# Mutating an antibody Fv against a bacterial 4Fe-4S ferredoxin-type domain-containing protein

Target: MEPSEKGKGTWEGVPREEIPWFPHILDDLCDGCEACVKFCSFGVYEYDERTNKVKVANPFNCVVRCSGCAAKCEPKAIVFPPLEILETFRKR

Starting Fv, numbered sequentially along each chain: VH: EVKLLESGGGLVQPGGSQKLSCAASGFTEKKGVMSWVRQAPGKGLEWIGEISIYQGKLNYTPSLKDKFIISRDNAKNTLYLQMSKVRSEDTALYYCARQHKPENIYWGQGTTLTVSS VL: DIVMTQAAFSNPVTLGTSASISCRSSKSVVDSSGKTDLYWYLQKPGQSPQLLIYQLSNRASGVPDRFSSSGSGTDFTLRISRVEAEDVGVYYCAQHLELPLTFGGGTKLEIK

A model of the two together, with the target as the first chain:
């Protein structure tokens, strides 16, 4: 799958782009180390050399329930929504 | 002390070509973007384009993309602006700028290009 | 392109009083992390631009605390308390959210 593809597929019958599951960067904590860019094979992140920060360039490339990249972020700048939000979308 | 020094300005005839240089010194950071910004006499600032130092990514103001070529010599820490088919509207003071992090933005003194008929 | 709009002149001020300079963007300049990518530059007579404010309200190194900036996603104000003679020049707002980077037309600070 191409890393930059979005809006592809569904999760539990709901279109992916309707589910707000993706990382959020705490910009003040990000140090630009690019560990998350290198870890994520879905191309969710891009490094911005102007600011020396990482941004969430392709939020819907993130796999629903996936959060493994947060453990790779030493400054703890990556947060995810609580898993409980997914229950509100499951039967839709 | 960090410094950006532009050179290569001067008088050019319409339709001609010119290459501007910006020598960077004193920067220890190996990342960031270097940009060209121009200021026509009595006018404001216009961003021309940029190249990222580490990634090598080029971006231009779309209307200028076919006339101007930005490049960089990493070994010399020098940014270039190659200009072709210049017109009187290209008369301006050309600044080099460098940014790494929102708070770290540096400007050179500028070099003047004058396009006369 | 995001258009940045400024008046060409501020209201003239007396030395030691406050000045305000306005800037408006044609669309929000707030990024996905909630940062407002608005910058202020000062160009003193005969000099290159210098950074005053980055990301809406943060003063650059060496900028006195009499300079402050605030605003929404589209309307911004640079305030200079206790204006000094050295503050004379042209103030530019700029957005760094999208390429091409764009500047306002500049506002000349006038002193009575």
């Amino acid at each position: 799958m191409e890393p930059s593809e979005k809006g592809k597929g569904t999760w539990e019958g709901v279109p992916r782009e309707e589910i707000p599951w993706f990382p959020h960067i705490l910009d003040d904590l990000c140090d630009g180390c690019e560990a998350c860019v290198k870890f994520c094979s879905f191309g969710v992140y891009e490094y911005d050399e102007r600011t020396n920060k990482v941004k969430v360039a392709n939020p819907f490339n993130c796999v629903v329930r996936c959060s493994g990249c947060a453990a790779k972020c030493e400054p703890k700048a990556i947060v995810f929504p609580p898993l409980e939000i997914l229950e509100t979308f499951r039967k839709r | 002390e960090v410094k950006l020094l532009e050179s290569g300005g001067g008088l050019v005839q319409p339709g001609g070509s010119q290459k501007l240089s910006c020598a960077a010194s004193g920067f220890t950071e190996k990342k960031g973007v270097m940009s060209w910004v121009r200021q026509a006499p009595g006018k404001g600032l216009e961003w021309i384009g940029e190249i990222s130092i580490y990634q090598g990514k080029l971006n231009y103001t779309p209307s200028l993309k076919d006339k101007f070529i930005i490049s960089r010599d990493n070994a010399k820490n020098t940014l270039y602006l190659q200009m072709s088919k210049v017109r009187s509207e290209d008369t301006a003071l050309y600044y080099c700028a460098r940014q790494h992090k929102p708070e770290n933005i540096y400007w050179g003194q500028g070099t003047t290009l004058t396009v006369s008929s | 392109d995001i258009v940045m709009t400024q008046a060409a002149f501020s209201n003239p001020v007396t030395l030691g009083t406050s000045a305000s300079i306005s800037c408006r963007s044609s669309k929000s300049v707030v990024d996905s992390s909630g940062k407002t990518d608005l910058y202020w530059y000062l160009q003193k007579p005969g000099q290159s631009p210098q950074l005053l404010i980055y990301q809406l309200s943060n003063r650059a190194s060496g900028v006195p605390d009499r300079f402050s900036s605030s605003g929404s996603g589209t309307d911004f104000t640079l305030r200079i308390s206790r204006v000094e003679a050295e503050d004379v020049g042209v103030y530019y707002c700029a957005q760094h959210l999208e390429l091409p980077l764009t500047f306002g037309g500049g506002t000349k600070l006038e002193i009575k």

All structures and binding effects here are model predictions, and experiments might show otherwise.

## Heavy K31R and Y54N

Q: Assess whether K31R with Y54N damages predicted binding.

A: It does; binding suffers. In CDR-H1, Arg31 keeps lysine's salt bridge to target Glu34 and adds hydrogen bonds to target Gly32, Tyr47 and Asn52. However, it leaves target Glu49, while CDR-H2 position 54 loses its backbone hydrogen bond there. Holding that glutamate may matter more than gaining contacts.

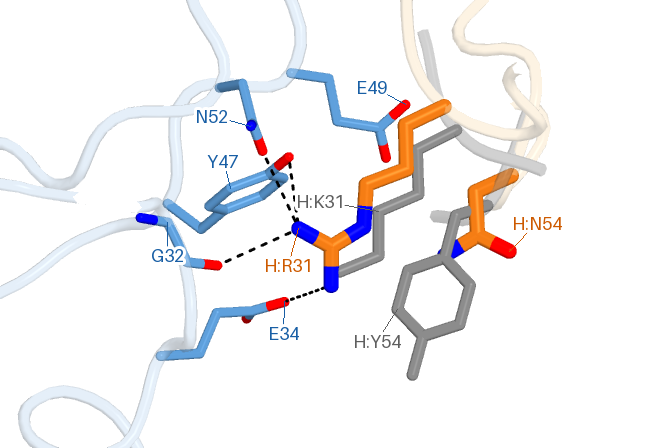
Heavy K31R and Y54N near target Glu34, Tyr47 and Glu49, with old side chains gray, new ones orange and target residues blue. In every panel, a dashed line is a polar contact in that particular model; the description keeps to bonds found in a majority of the models.

## Heavy G32S, S52R and K101E

Q: Does this mutant leave predicted binding unchanged?

A: No, it drops sharply. Heavy Gly32 and Ser52 originally hydrogen-bond to target Glu49, and CDR-H3 Lys101 pairs backbones with target Arg50. The mutant cannot be placed reliably, so its contacts are unknown.

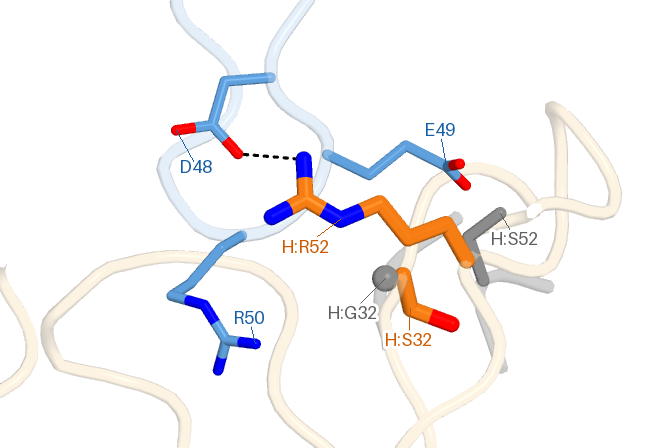
Heavy S52R and G32S near target Glu49 and Arg50.

## Heavy G32I and K101L

Q: What's the predicted effect of G32I with K101L on binding?

A: Strongly negative, with no dependable bound structure. Both original residues bond through their backbones, to target Glu49 and Arg50 respectively. Branched isoleucine may not fit where glycine sits, though leucine could also contribute.

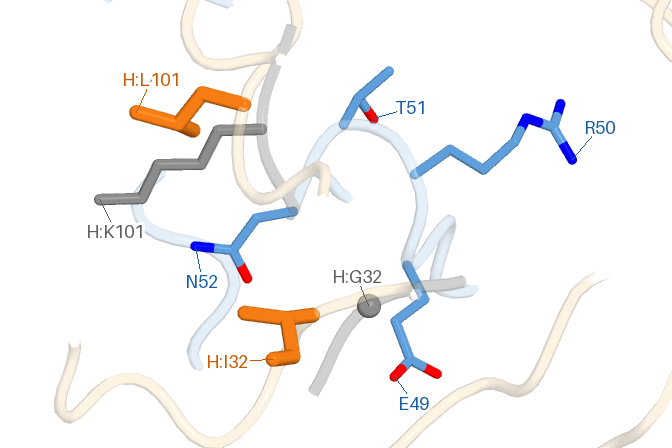
Heavy K101L and G32I near target Glu49 through Asn52.

## Heavy G32N, V33I and S52N

Q: Assess whether these mutations damage predicted binding.

A: They do, severely, and the docking is uncertain. Heavy Val33 normally rests against target Arg50, while Gly32 and Ser52 hold target Glu49. Enlarging all three may crowd this target loop.

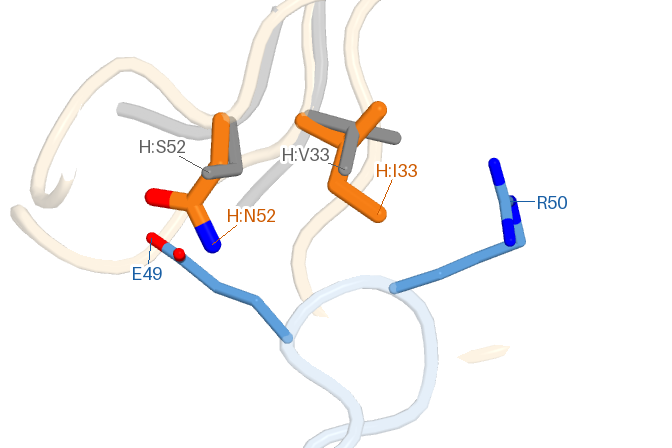
Heavy V33I and S52N, overlaid on the earlier design's pose, near target Glu49 and Arg50.

## Heavy Q99F and light S33D

Q: Does this pair leave predicted binding unchanged?

A: No, it goes down. Heavy Phe99 lies against target Arg50, as glutamine does. In CDR-L1, Ser33 only grazes target Ile25 and Asp27, and its replacement brings a negative charge beside that aspartate. Repulsion is a plausible cause.

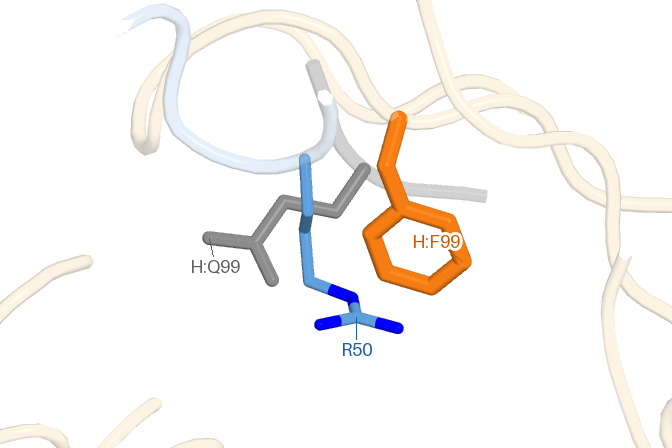
Heavy Q99F beside target Arg50.

## Heavy G32K and S52G

Q: What's the predicted effect of G32K with S52G on binding?

A: Strongly negative, with no trustworthy placement. Lysine might seem suited to target Glu49, but it replaces a glycine whose backbone already bonds there. S52G also removes a hydroxyl that holds the same glutamate.

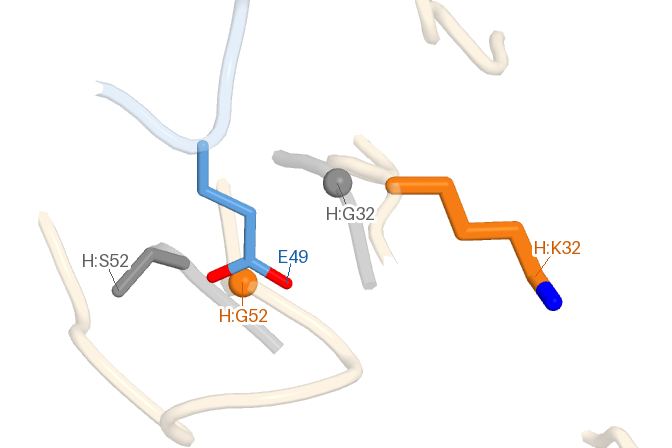
Heavy G32K and S52G around target Glu49.

## Heavy G32A and Y54L

Q: Assess whether G32A with Y54L damages predicted binding.

A: It does, heavily. Both original backbones bond to target Glu49, and the mutant's binding geometry is unresolved. Even alanine may be too much for heavy position 32, suggesting a need for glycine's size or flexibility, although it is never changed alone.

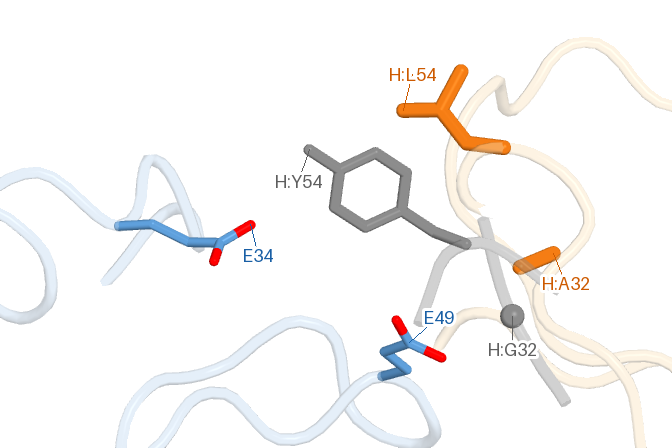
Heavy Y54L and G32A near target Glu34 and Glu49.

## Light S33Y and L99Q

Q: Does this pair leave predicted binding unchanged?

A: Yes, essentially unchanged. Unlike serine, light Tyr33 settles against target Ile25, Asp27 and Lys53 and hydrogen-bonds to target Val54's backbone. CDR-L3 position 99 still only brushes target Arg50. Light Lys35 loses its contact with target Asp27, perhaps offsetting the gains. The starting Fv remains the working design.

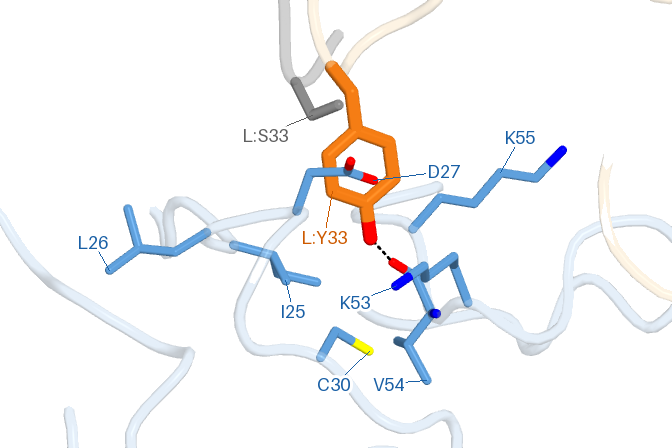
Light S33Y among target Ile25, Asp27, Lys53 and Val54.

## Heavy H100W and P102A

Q: What's the predicted effect of H100W with P102A on binding?

A: Positive, and this mutant becomes the working design. In CDR-H3, Trp100 takes over histidine's contact with target Asn52, while Ala102 largely gives up proline's contact with target Thr51. The broader ring may cover the asparagine better, but the contacts do not settle which mutation helps.

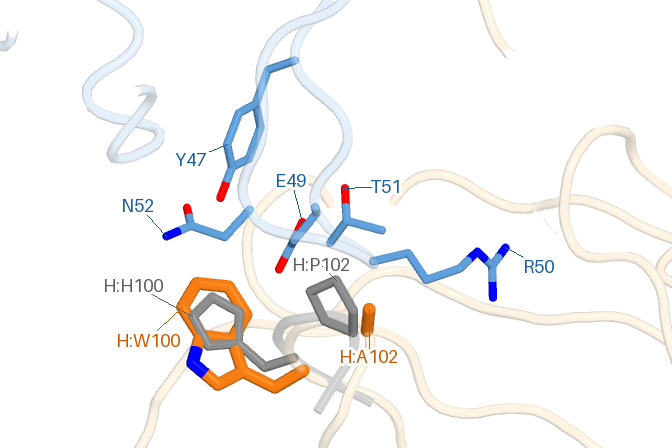
Heavy H100W and P102A near target Thr51 and Asn52.

## Heavy K101L, light K35H and L101Q

Q: Assess whether these mutations damage predicted binding.

A: They do, substantially. Heavy Leu101 preserves the backbone bond to target Arg50 and adds contact with target Thr51. Light His35 hydrogen-bonds to target Asp27 but lacks lysine's salt bridge to target Asp28, and light Gln101 loosens leucine's contact with Arg50. Losing a positive charge beside these aspartates may be costly.

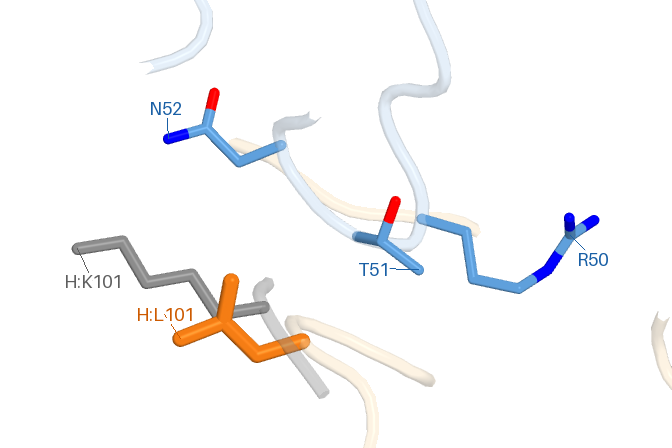
Heavy K101L near target Arg50, Thr51 and Asn52.

## Heavy Y54T and light S33N

Q: Does this pair leave predicted binding unchanged?

A: No, it goes up, and both mutations enter the working design. Heavy Thr54 keeps the backbone bond to target Glu49 and adds a side-chain bond, though neighboring residues lose contacts there.

Light Asn33 reaches further than serine, touching target Ile25 and Lys55 and hydrogen-bonding to target Asp27 and Val54's backbone. Light Asp31 gains a salt bridge to Lys55. A neutral amide seems well suited here, since it can donate hydrogen bonds without repelling aspartate.

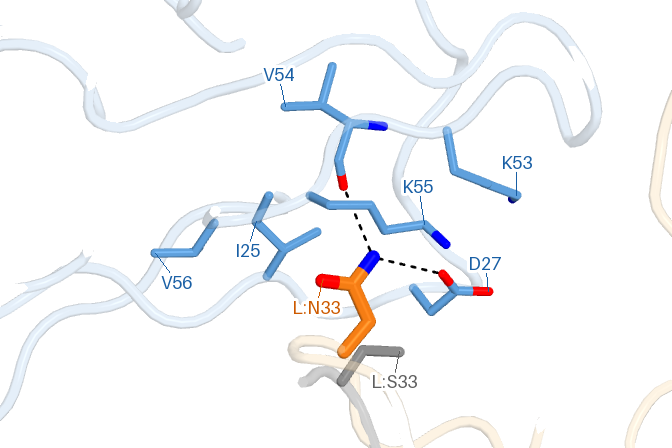
Light S33N among target Ile25, Asp27, Val54 and Lys55.

## Heavy T54K and light N33D

Q: What's the predicted effect of T54K with N33D on binding?

A: Strongly negative. Heavy Lys54 retains only the backbone bond to target Glu49. Light Asp33 loses asparagine's hydrogen bonds and faces the like charge of target Asp27, while light Lys35 shifts its salt bridge from target Asp28 to Asp27. Since aspartate and asparagine are similar in shape, charge is a likely factor.

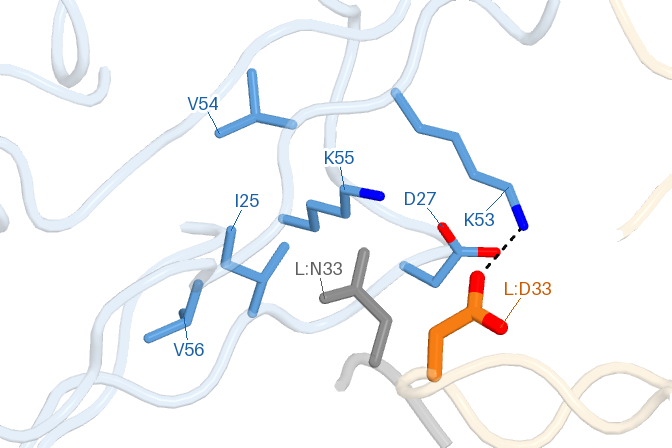
Light N33D near target Asp27, Val54 and Lys55.

## Heavy A102F, light S32H and N33D

Q: Assess whether these mutations damage predicted binding.

A: They do, severely. Heavy Phe102 reaches target Thr51 and Lys53 more fully than alanine. Light His32 abandons serine's hold on target Val56 for a backbone bond to target His24, Asp33 again confronts target Asp27, and light Asp31 loses its salt bridge. CDR-L1 appears displaced from the target strand.

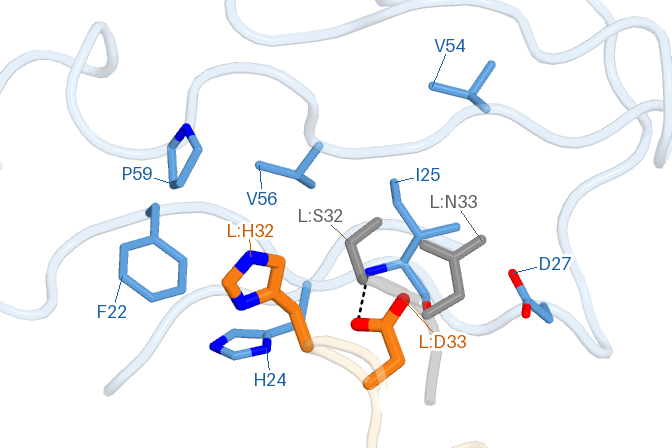
Light N33D and S32H near target His24, Asp27 and Val56.

## Light D31R, L99S and L101Y

Q: Does this mutant leave predicted binding unchanged?

A: No, it falls steeply. Reversing the charge at light position 31 removes the salt bridge to target Lys55, and light Ser32 releases target Val56. In CDR-L3, Ser99 loses leucine's faint contact with target Arg50, while Tyr101 leans against it. The weakened CDR-L1 grip may outweigh that gain.

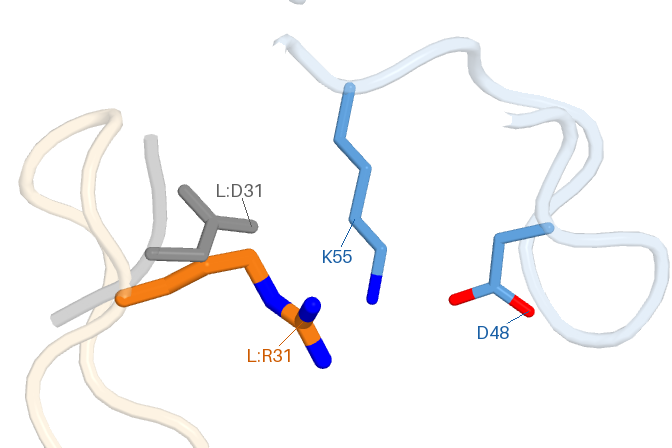
Light D31R near target Asp48 and Lys55.

## Heavy T54Y, G56N and light L101G

Q: What's the predicted effect of these mutations on binding?

A: Positive, and all three join the working design. Restored heavy Tyr54 gives up threonine's side-chain bond to target Glu49, but the backbones of heavy Ile53 and Gln55 now bond there. Heavy position 56 still makes no lasting contact, and light Gly101 drops leucine's marginal one with target Arg50. CDR-H2 may cradle the glutamate better, though no single mutation can be credited.

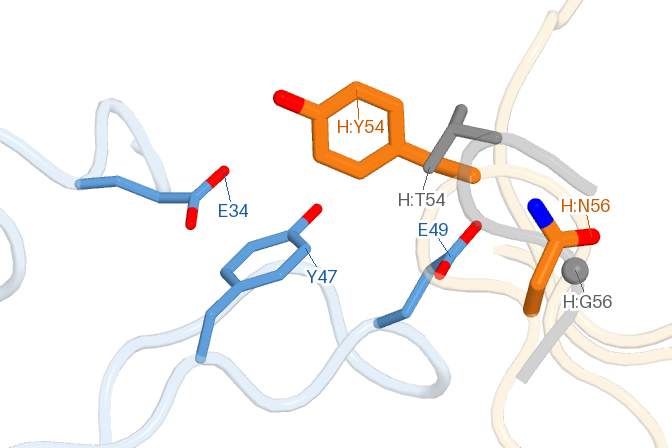
Heavy T54Y and G56N with target Glu34, Tyr47 and Glu49.

## Heavy K31W and S52T

Q: Assess whether K31W with S52T damages predicted binding.

A: It does, greatly. Both positions keep their contacts with target Glu49. However, Trp31 also reaches target Asn52, which heavy Trp100 now loses, and light Asn33 loosens against target Asp27. The tryptophans may compete for space, and lysine's charge is gone from an acidic patch.

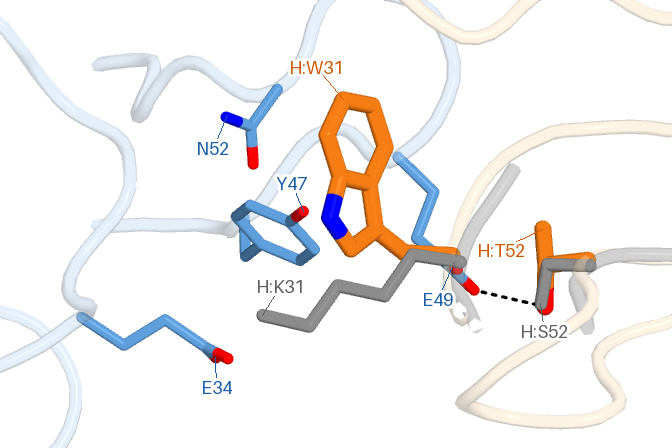
Heavy K31W and S52T near target Glu34, Glu49 and Asn52.

## What this target wants

The best design carries heavy G56N, H100W and P102A with light S33N and L101G. Its modelled interface is confident, and its predicted binding is far better than the starting Fv's.

Final sequence: VH: EVKLLESGGGLVQPGGSQKLSCAASGFTEKKGVMSWVRQAPGKGLEWIGEISIYQNKLNYTPSLKDKFIISRDNAKNTLYLQMSKVRSEDTALYYCARQWKAENIYWGQGTTLTVSS VL: DIVMTQAAFSNPVTLGTSASISCRSSKSVVDSNGKTDLYWYLQKPGQSPQLLIYQLSNRASGVPDRFSSSGSGTDFTLRISRVEAEDVGVYYCAQHLELPGTFGGGTKLEIK

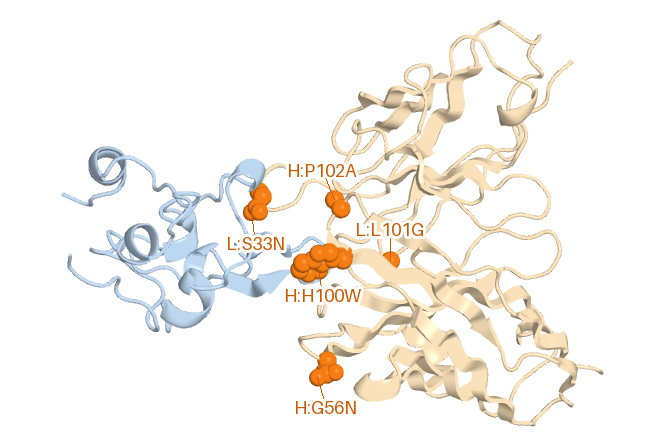
The final complex, with the target pale blue, the binder pale orange and side chains that differ from the start as orange spheres.

The predictions favor surrounding target Glu49 with hydrogen bonds from heavy Ser52's hydroxyl and the backbones of heavy Gly32 and residues 53 to 55, with Lys31 alongside. Target Arg50 is held by heavy Glu50's negative charge, Gln99's amide and Lys101's backbone, while a large aromatic at heavy position 100 suits target Asn52.

On the light chain, they favor acidic Asp31 opposite target Lys55, small polar Ser32 at target Val56, neutral Asn33 bridging target Asp27 and Val54, and basic Lys35 opposite target Asp28.

They argue against replacing heavy Gly32, putting aspartate at light position 33, or losing the charges at light positions 31 and 35. Each preference is inferred from mutants with several changes at once.